# Side-chain replacements in a minibinder against an HI0074 family protein

The target is a nucleotidyltransferase substrate binding protein of the HI0074 family, from Bacillales.

Target sequence: MDKDRLLEKLSNYERAQMRLYEATLINEEEPIIYDGVIQRFKFTFELSWKVMKVFLAYMGVTEPSSPRTTIKEAFAYGLIEDGETWIDMLIDRNKTSHLYDEAESKRIYDKIKCSYQPLLSRLYERLKEEINNLE

Starting minibinder, 82 residues: DEAAKLAKQVREMIKGATFFGEYDAKRAKSKADADAITAISTPLVADAEEILELVKTDPEKAKKRLKELRKKFLGSDKYVSQ

Co-folded model of the target and the binder:
């Protein structure tokens, strides 16, 4: 029951992080491209902390109830290793709710492309490895 | 083997409590909040170090203590306004 839920979350996360990766391969610096990447980032980040939450609960560690507490526990579990960057990602994700400035959108887009997308893909690979080892 | 996996988990907990204790204290909105964060995080790290030693002699008790420590670690967020 709980493992089926975890596998479903992992599958949804796989699709989201792949779509984000594909968007970051577009080499045009246009506002419409920034917006597309930012929207896929918002969705992928949302799924990232939710799949981490379900994984930690499945392992019997704890059940964190927020993005920040999930990041803290995932770091203290050894599931993720870049605690500061993951918190930066949360901060930038929250800023996407009221982006009024193209310069701020470009800043966040650049951070996604260079820093956040690789971390989100690395989390998928780490979760896949962890879940495969549950046999 | 099981003791080694548990020790690794405790070492990860030490790293996590240390990092977030320092990180959150530096970003606290006030000195009072920073002091409160440090007052919570310092004993968490000390407890985790004790648990690491306990793994060597009583892994089942160490496992139980680690579970309680993780709850305290998550509870320390009450002084962090993020």
């Amino acid at each position: 029951m709980d493992k089926d839920r975890l596998l479903e979350k992992l599958s949804n996360y796989e699709r989201a992080q792949m779509r984000l990766y594909e968007a970051t391969l577009i080499n045009e610096e246009e506002p419409i491209i920034y917006d597309g990447v930012i929207q896929r980032f918002k969705f992928t980040f949302e799924l990232s902390w939710k799949v981490m939450k379900v994984f930690l609960a499945y392992m019997g560690v704890t059940e964190p109830s927020s993005p920040r507490t999930t990041i803290k526990e995932a770091f203290a579990y050894g599931l993720i290793e870049d605690g500061e960057t993951w918190i930066d990602m949360l901060i930038d994700r929250n800023k996407t709710s009221h982006l009024y400035d193209e310069a701020e959108s470009k800043r966040i887009y650049d951070k996604i492309k260079c820093s956040y997308q690789p971390l989100l893909s690395r989390l998928y690979e780490r979760l896949k490895e962890e879940i495969n080892n549950l046999e | 083997d099981e003791a080694a996996k548990l020790a690794k988990q405790v070492r990860e907990m030490i790293k996590g409590a240390t990092f977030f204790g320092e990180y959150d204290a530096k970003r606290a909105k006030s000195k009072a909040d920073a002091d409160a964060i440090t007052a919570i995080s310092t004993p968490l790290v000390a407890d985790a170090e004790e648990i690491l030693e306990l793994v060597k002699t009583d892994p089942e008790k160490a496992k139980k203590r680690l579970k309680e420590l993780r709850k305290k670690f998550l509870g320390s967020d009450k002084y962090v306004s993020q």

The site is mostly helical. Target R68 and K72 supply positive charge, E73 and E84 supply negative charge, and F75, A76, Y77 and I87 offer surface to pack against. The binder meets them with helix 1, helix 3 and its C-terminal loop.

All structures and outcomes here are computed predictions, and none comes from an experiment. Every replacement is in the binder, and each round starts from the best design so far, the incumbent.

## Round 1: M13→P and A48→G

The first test is M13→P with A48→G, and the result is predicted to bind far more loosely than the starting design, which stays the incumbent.

Binder M13 makes a backbone-to-backbone hydrogen bond with target A76, whereas P13 has no lasting contact. Binder Q9 also lets go of target Y77, although binder K15 picks up target F75. Position 48, in helix 2, has no stable contact either way. Proline lacks an amide hydrogen and glycine is very flexible, so either could be destabilizing its helix.

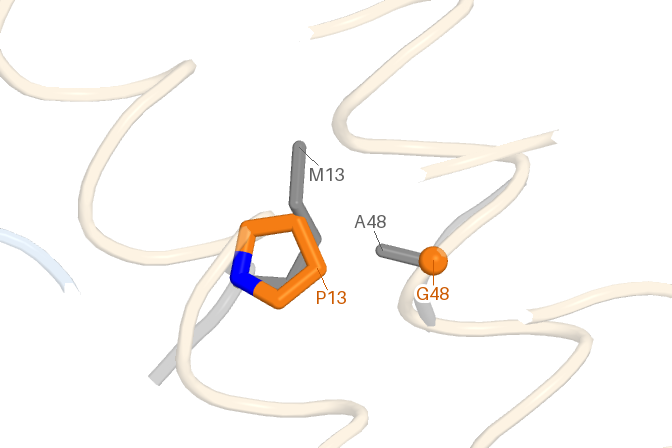
M13→P and A48→G with the old binder overlaid on the new pose, old side chains gray and new ones orange; target residues, blue in close-ups, are too distant to appear here. Here and below, any dashes link polar atoms that lie close in one sampled model; a bond that most other predictions lack is treated as absent in the text.

## Round 2: Q9→E and D77→W

The sequence containing Q9→E and D77→W is expected to bind much more loosely, and is dropped.

In the incumbent, Q9 lies against target Y77 and hydrogen bonds to its backbone, while binder D77, in the loop, forms salt bridges with target R68 and K72. The variant cannot be placed reliably, so its contacts are unknown. Removing an acid from between two basic residues is a plausible cost, but Q9→E may contribute too.

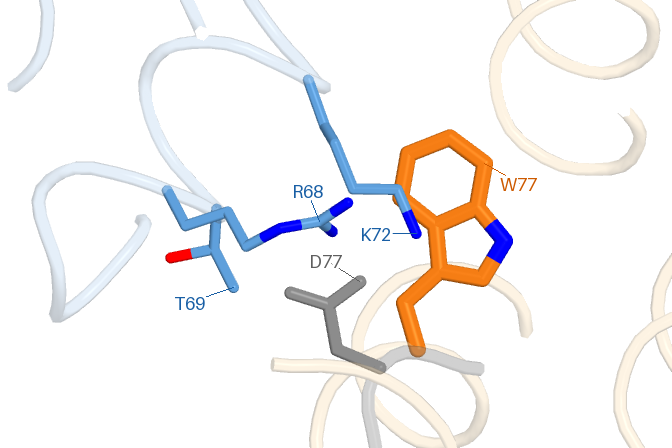
D77→W, overlaid on the earlier design's pose, with target R68, T69 and K72.

## Round 3: E12→L and Q82→V

E12→L and Q82→V leave the design a stronger predicted binder, and it becomes the incumbent.

Binder Q82 only grazes target R68, but V82 makes a backbone hydrogen bond to it and rests on target I91. In helix 1, L12 keeps the glutamate's contact with target G78 and loses the one with Y77. The bond from binder M13 to target A76 also goes. A hydrophobic anchor for the tail may outweigh those losses, though neither replacement is tested alone.

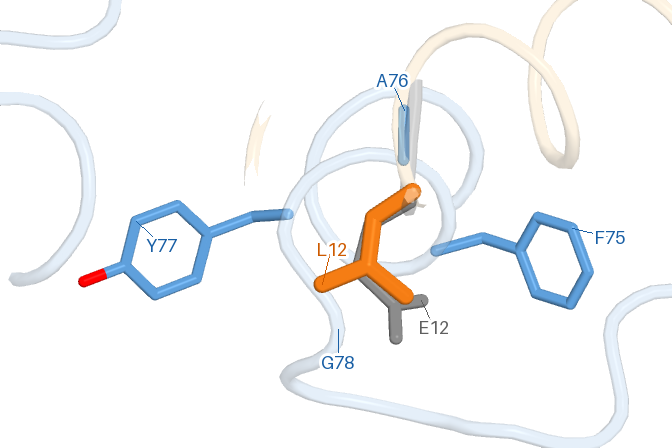
E12→L beside target F75, A76, Y77 and G78.

## Round 4: L12→Y and L74→V

Next come L12→Y and L74→V, which give a tighter modelled binder than the incumbent. Both carry forward.

Binder Y12 covers target Y77 as well as G78, and binder M13 regains its bond to target A76. On helix 3, V74 keeps the leucine's packing against target T69 and E73, but gives up target P64 and a backbone hydrogen bond to E73. The contacts suggest that the gain comes from a broad ring lying over the end of the target helix, although valine may also help.

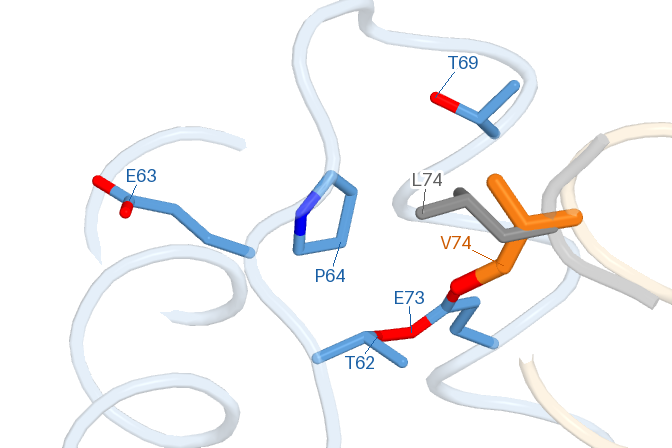
L74→V among target T62, E63, P64, T69 and E73.

## Round 5: Q9→W and K15→Y

With Q9→W and K15→Y, the sequence is predicted to bind far more loosely, so the incumbent stays.

Binder W9 still touches target Y77 but lacks the glutamine's hydrogen bond to its backbone. Binder Y15 leans on target F75, which the lysine only brushes, and the bond from binder M13 to target A76 disappears. Extra aromatic surface on helix 1 seems a poor trade for hydrogen bonds to the target backbone.

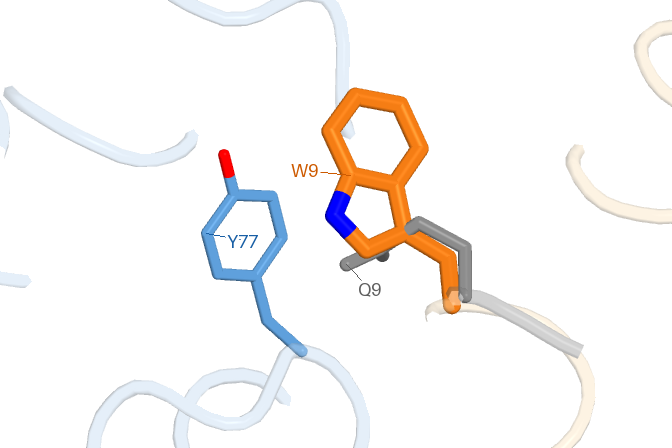
Q9→W next to target Y77.

## Round 6: F19→N and V74→A

F19→N and V74→A make for a weaker predicted binder, and neither is kept.

Binder F19, on helix 1, spans target F75, G83 and E84, while N19 reaches only F75. Binder A74 makes a backbone hydrogen bond to target E73 but loses the valine's packing there and on target T69. Both side chains shrink, so reduced nonpolar burial at either could explain the result.

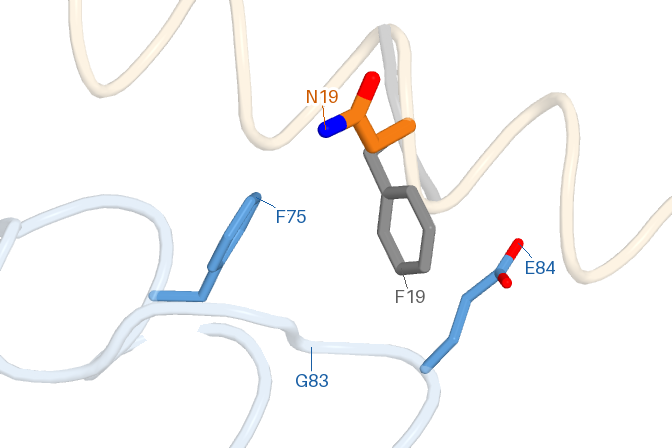
F19→N with target F75, G83 and E84.

## Round 7: F19→Y and F73→A

The pair under test is F19→Y and F73→A, and computed binding is far looser than for the incumbent, which stands.

No dependable pose emerges. In the incumbent, F73 on helix 3 lies against target K72 and A76, and alanine would remove most of that surface. Binder Y19 would keep a ring but add a hydroxyl near target F75, G83 and E84. The lost ring is the more obvious suspect, but the tyrosine is not cleared.

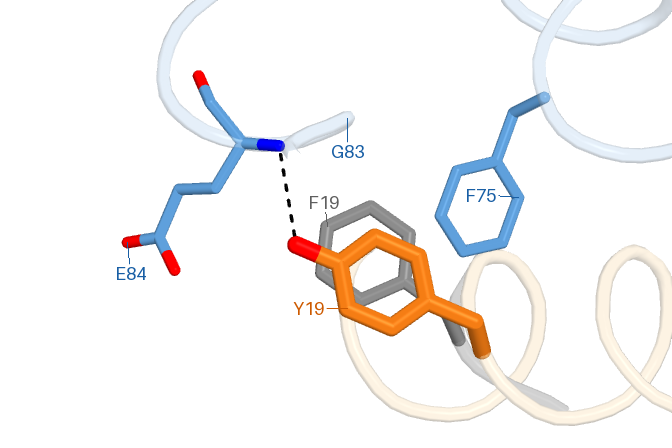
F19→Y near target F75, G83 and E84.

## Round 8: Q9→M and F20→E

The sequence carrying Q9→M and F20→E is expected to hold the target much more loosely, and is set aside.

Binder F20, on helix 1, sits among target K72, F75 and I87. Glutamate might pair with the lysine, but it would also bring a charge against two hydrophobic residues. Methionine cannot reproduce the side-chain hydrogen bond from binder Q9 to target Y77. Both explanations rest on the old contacts, since the variant's placement is uncertain.

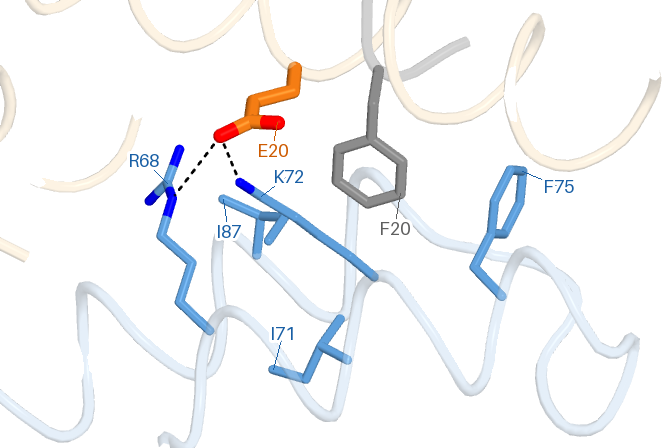
F20→E among target R68, I71, K72, F75 and I87.

## Round 9: Y12→I and R70→K

Y12→I and R70→K leave the binder much weaker in prediction, and the incumbent is unchanged.

Beforehand, binder Y12 covers target Y77 and G78, and binder R70, on helix 3, rests on target V61. Afterwards there is no trustworthy pose to read. Branched isoleucine may be a poor substitute for a flat ring, while lysine keeps the charge of arginine but has less reach.

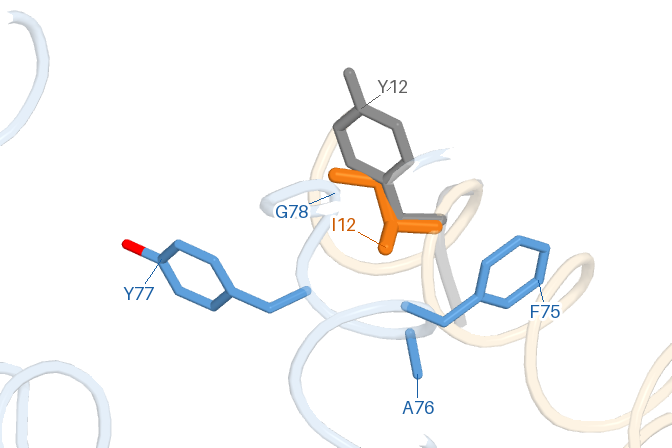
Y12→I, overlaid on the earlier design's pose, with target F75, A76, Y77 and G78.

## Round 10: Y12→R and A39→E

This round evaluates Y12→R with A39→E, and the variant is a looser predicted binder than the incumbent. It is not kept.

Binder R12 hydrogen bonds to the backbone of target F75 and I80 and forms a salt bridge with target E81. However, it loses the tyrosine's contact with target Y77, and binder Q9 and M13 lose their bonds to the target backbone. Position 39, in helix 2, makes no steady contact before or after. New polar contacts cost desolvation, and these may not repay what they displace.

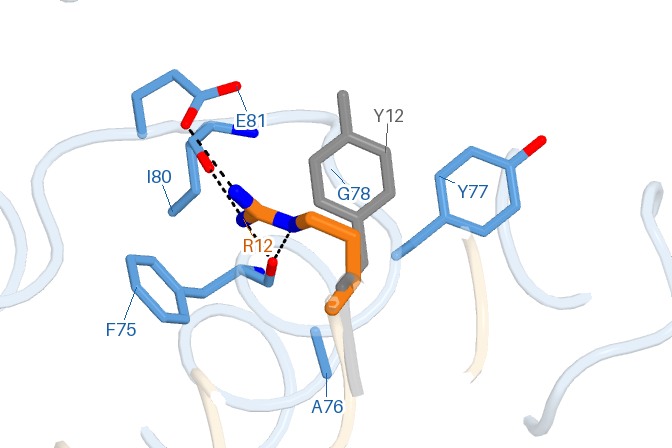
Y12→R with target F75, Y77, G78, I80 and E81.

## Round 11: F20→R and V82→S

The sequence with F20→R and V82→S is modelled as binding far more loosely, and is discarded.

It has no reliable position on the target. Arginine would put a charge where binder F20 meets target F75 and I87, close to the like charge of target K72. Serine would remove the nonpolar surface that binder V82 presents to target I91. Either could be costly.

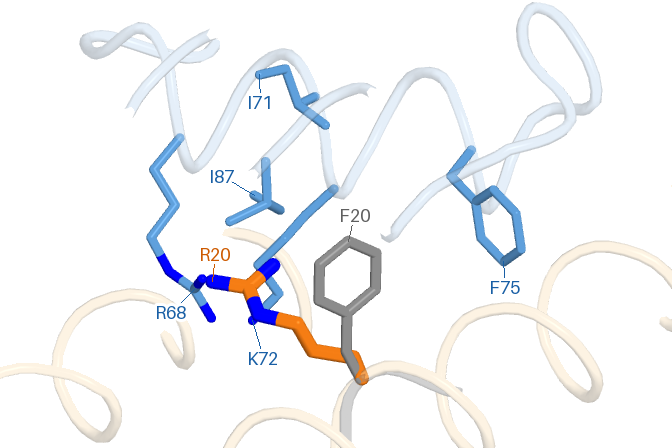
F20→R, overlaid on the earlier design's pose, with target R68, I71, K72, F75 and I87.

## Round 12: Y23→R and R27→H

Y23→R and R27→H make the design a stronger predicted binder, and it takes over as the incumbent.

Binder Y23, on helix 1, lies against target E84 and I87. R23 keeps the I87 contact and forms a salt bridge with E84, at the price of approaching the positive target R68. Binder position 27 stays marginal, skimming target I91 before and E84 after. Binder R70 also recovers a salt bridge with target E73.

Arginine's long stem and charged tip plausibly suit a spot that is part hydrophobic and part acidic, though H27 may share the credit.

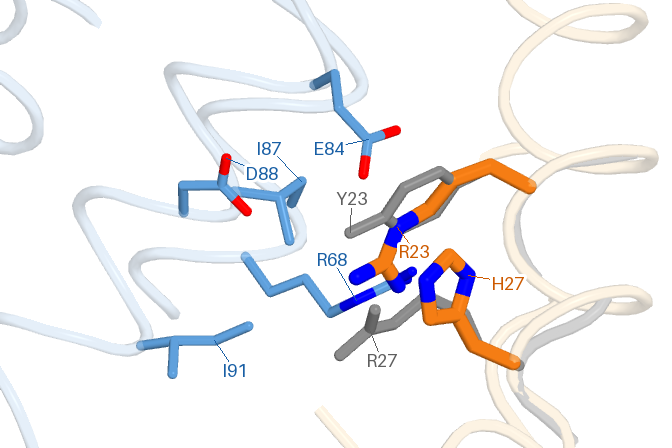
Y23→R and R27→H with target R68, E84, I87, D88 and I91.

## Round 13: R23→A and V80→E

Here the replacements are R23→A and V80→E, and the expected binding is far looser. The incumbent remains.

Binder A23 holds neither target E84 nor I87. In the loop, E80 lies against target R68 as valine does, with no salt bridge despite the opposite charges. Elsewhere, binder S76 loses its hydrogen bond to target K72, binder M13 loses its bond to target A76, and binder R70 trades its salt bridge for a bond to that alanine's backbone. The disturbance appears to spread beyond the replaced positions.

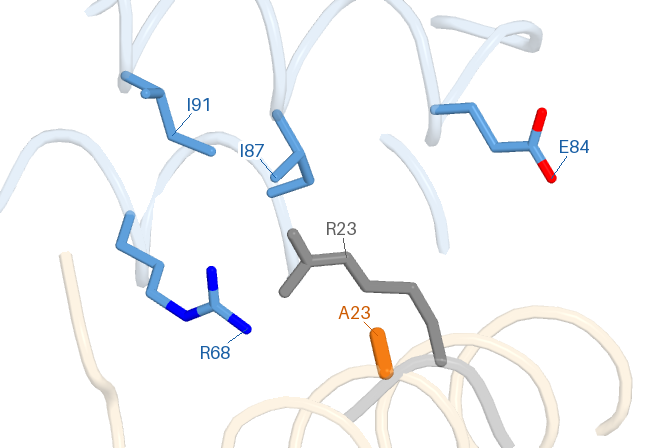
R23→A near target R68, E84, I87 and I91.

## Round 14: F20→K and V74→I

The sequence bearing F20→K and V74→I is predicted to bind much more loosely, and goes no further.

Its pose is too uncertain to give contacts. Isoleucine adds only one carbon where binder V74 meets target T69 and E73, whereas lysine removes the ring that sits against target K72, F75 and I87. Glutamate, arginine and lysine at binder position 20 all accompany large losses. That suggests a need for hydrophobic packing, although each comes with a second replacement.

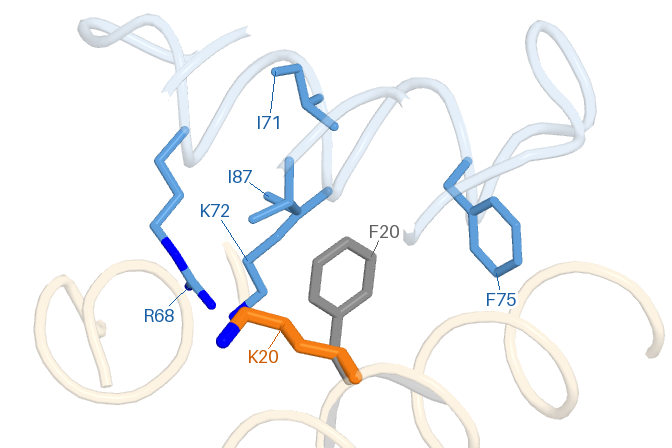
F20→K, overlaid on the earlier design's pose, with target R68, I71, K72, F75 and I87.

## Round 15: Y12→E and E22→K

Y12→E and E22→K leave the binder weaker by computation, so the incumbent holds.

Binder E12 touches target Y77 and G78 just as the tyrosine does, and position 22, also on helix 1, has no persistent contact in either form. The contacts do not explain this outcome.

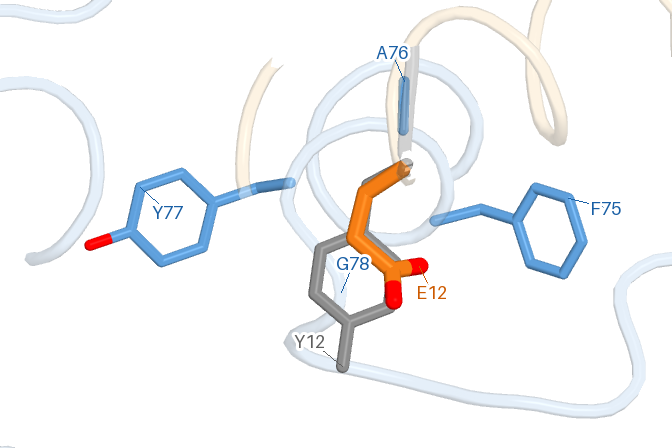
Y12→E beside target F75, A76, Y77 and G78.

## Round 16: G16→M and D24→W

The candidate combines G16→M and D24→W, both on helix 1, and is a far looser predicted binder than the incumbent. Neither is adopted.

Binder G16 sits just within reach of target F75 and A76, so a long side chain there may push the helices apart. Tryptophan would also abolish the salt bridge from binder D24 to target R68. Without a credible pose for the variant, both remain inferences.

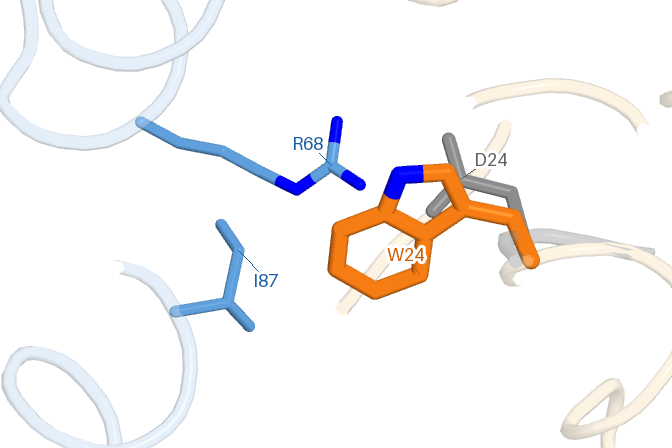
D24→W, overlaid on the earlier design's pose, with target R68 and I87.

## Round 17: R23→S and V82→W

The sequence containing R23→S and V82→W is expected to bind more loosely, and is not retained.

Binder W82 spreads over target R68, I87, L90 and I91, but loses the valine's backbone hydrogen bond to R68. Binder S23 hardly reaches target E84 and I87, although binder K26 takes over the salt bridge and binder F19 picks up I87. The wider packing apparently fails to make up for the lost arginine, the lost hydrogen bond, or both.

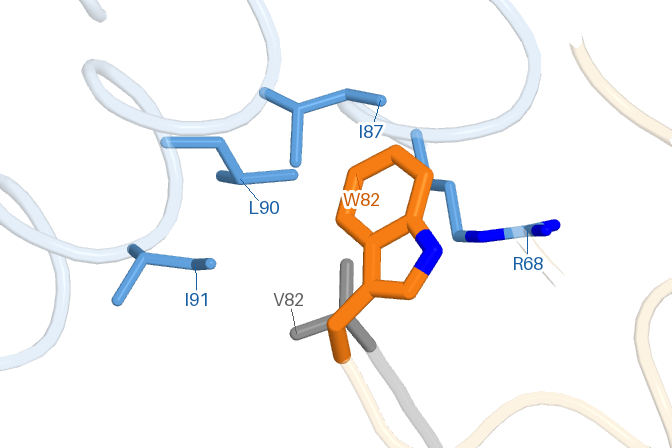
V82→W with target R68, I87, L90 and I91.

## Round 18: R70→Q and F73→I

R70→Q and F73→I leave a much weaker modelled binder, and the incumbent stays.

Binder Q70 still rests on target V61 but cannot form the salt bridge with target E73. Binder I73 keeps the backbone hydrogen bond to target K72 and the contact with A76, but its packing shifts from target K72 to E73. The lost charge pair and the lost ring along the lysine are both plausible causes, despite a new salt bridge from binder D24 to target K72.

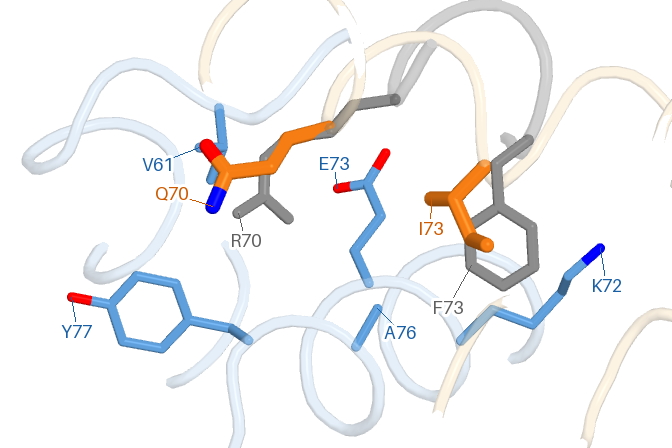
F73→I and R70→Q with target V61, K72, E73, A76 and Y77.

## Round 19: F19→L and D77→E

Under evaluation are F19→L and D77→E, which give a looser predicted binder than the incumbent and are not kept.

Binder L19 touches target F75, G83 and E84, as phenylalanine does. Binder E77 preserves the salt bridges with target R68 and K72 and adds packing on T69 and K72. These contacts do not account for the loss. Leucine may fill the space less well, or the longer acid may cost more to hold still.

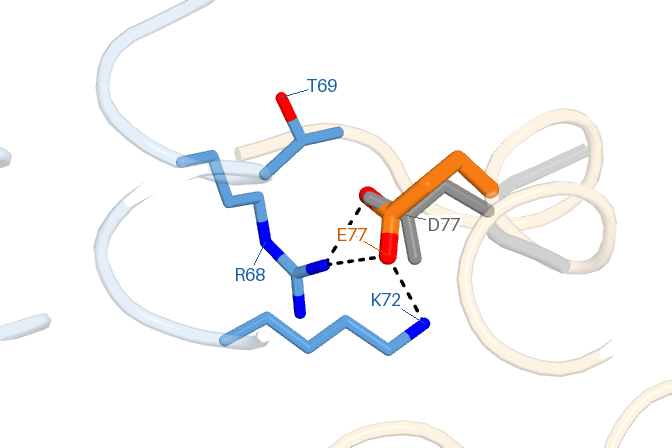
D77→E with target R68, T69 and K72.

## The final design and what this target wants

The best design is the one from round 12: DEAAKLAKQVRYMIKGATFFGERDAKHAKSKADADAITAISTPLVADAEEILELVKTDPEKAKKRLKELRKKFVGSDKYVSV

It differs from the start by E12→Y, Y23→R, R27→H, L74→V and Q82→V. It is predicted to bind far more tightly than the starting design, and its interface is modelled with confidence.

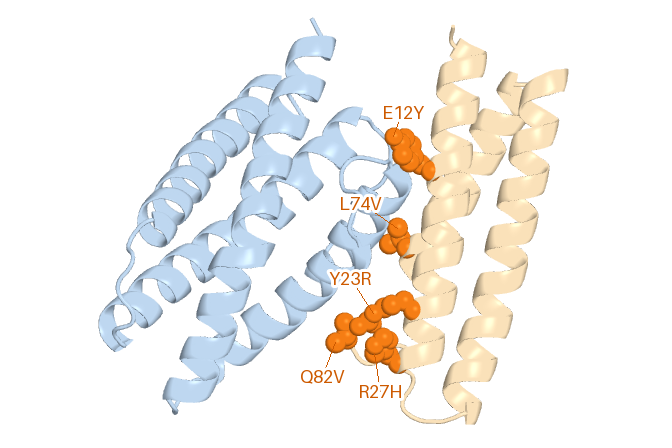
The whole final complex, with the target pale blue, the binder pale orange and the side chains that differ from the start as orange spheres.

Because the replacements come in pairs, preferences at single positions are inferred. The predictions favor an aromatic center, with binder F19 and F20 around target F75 and binder F73 against target K72 and A76. At one edge, they favor binder Y12 over target Y77 and G78, with binder Q9 and M13 hydrogen bonding to the target backbone. Compact valines suit binder position 74, against target T69 and E73, and position 82, against target I91.

Around that center, the predictions favor complementary charge: binder D24 and D77 toward the basic patch of target R68 and K72, binder R23 toward target E84, and binder R70 toward target E73. They disfavor designs with a charge at binder position 20, smaller side chains at 19, 23 or 73, tryptophan in place of the interface aspartates, bulk at 16, or proline within helix 1.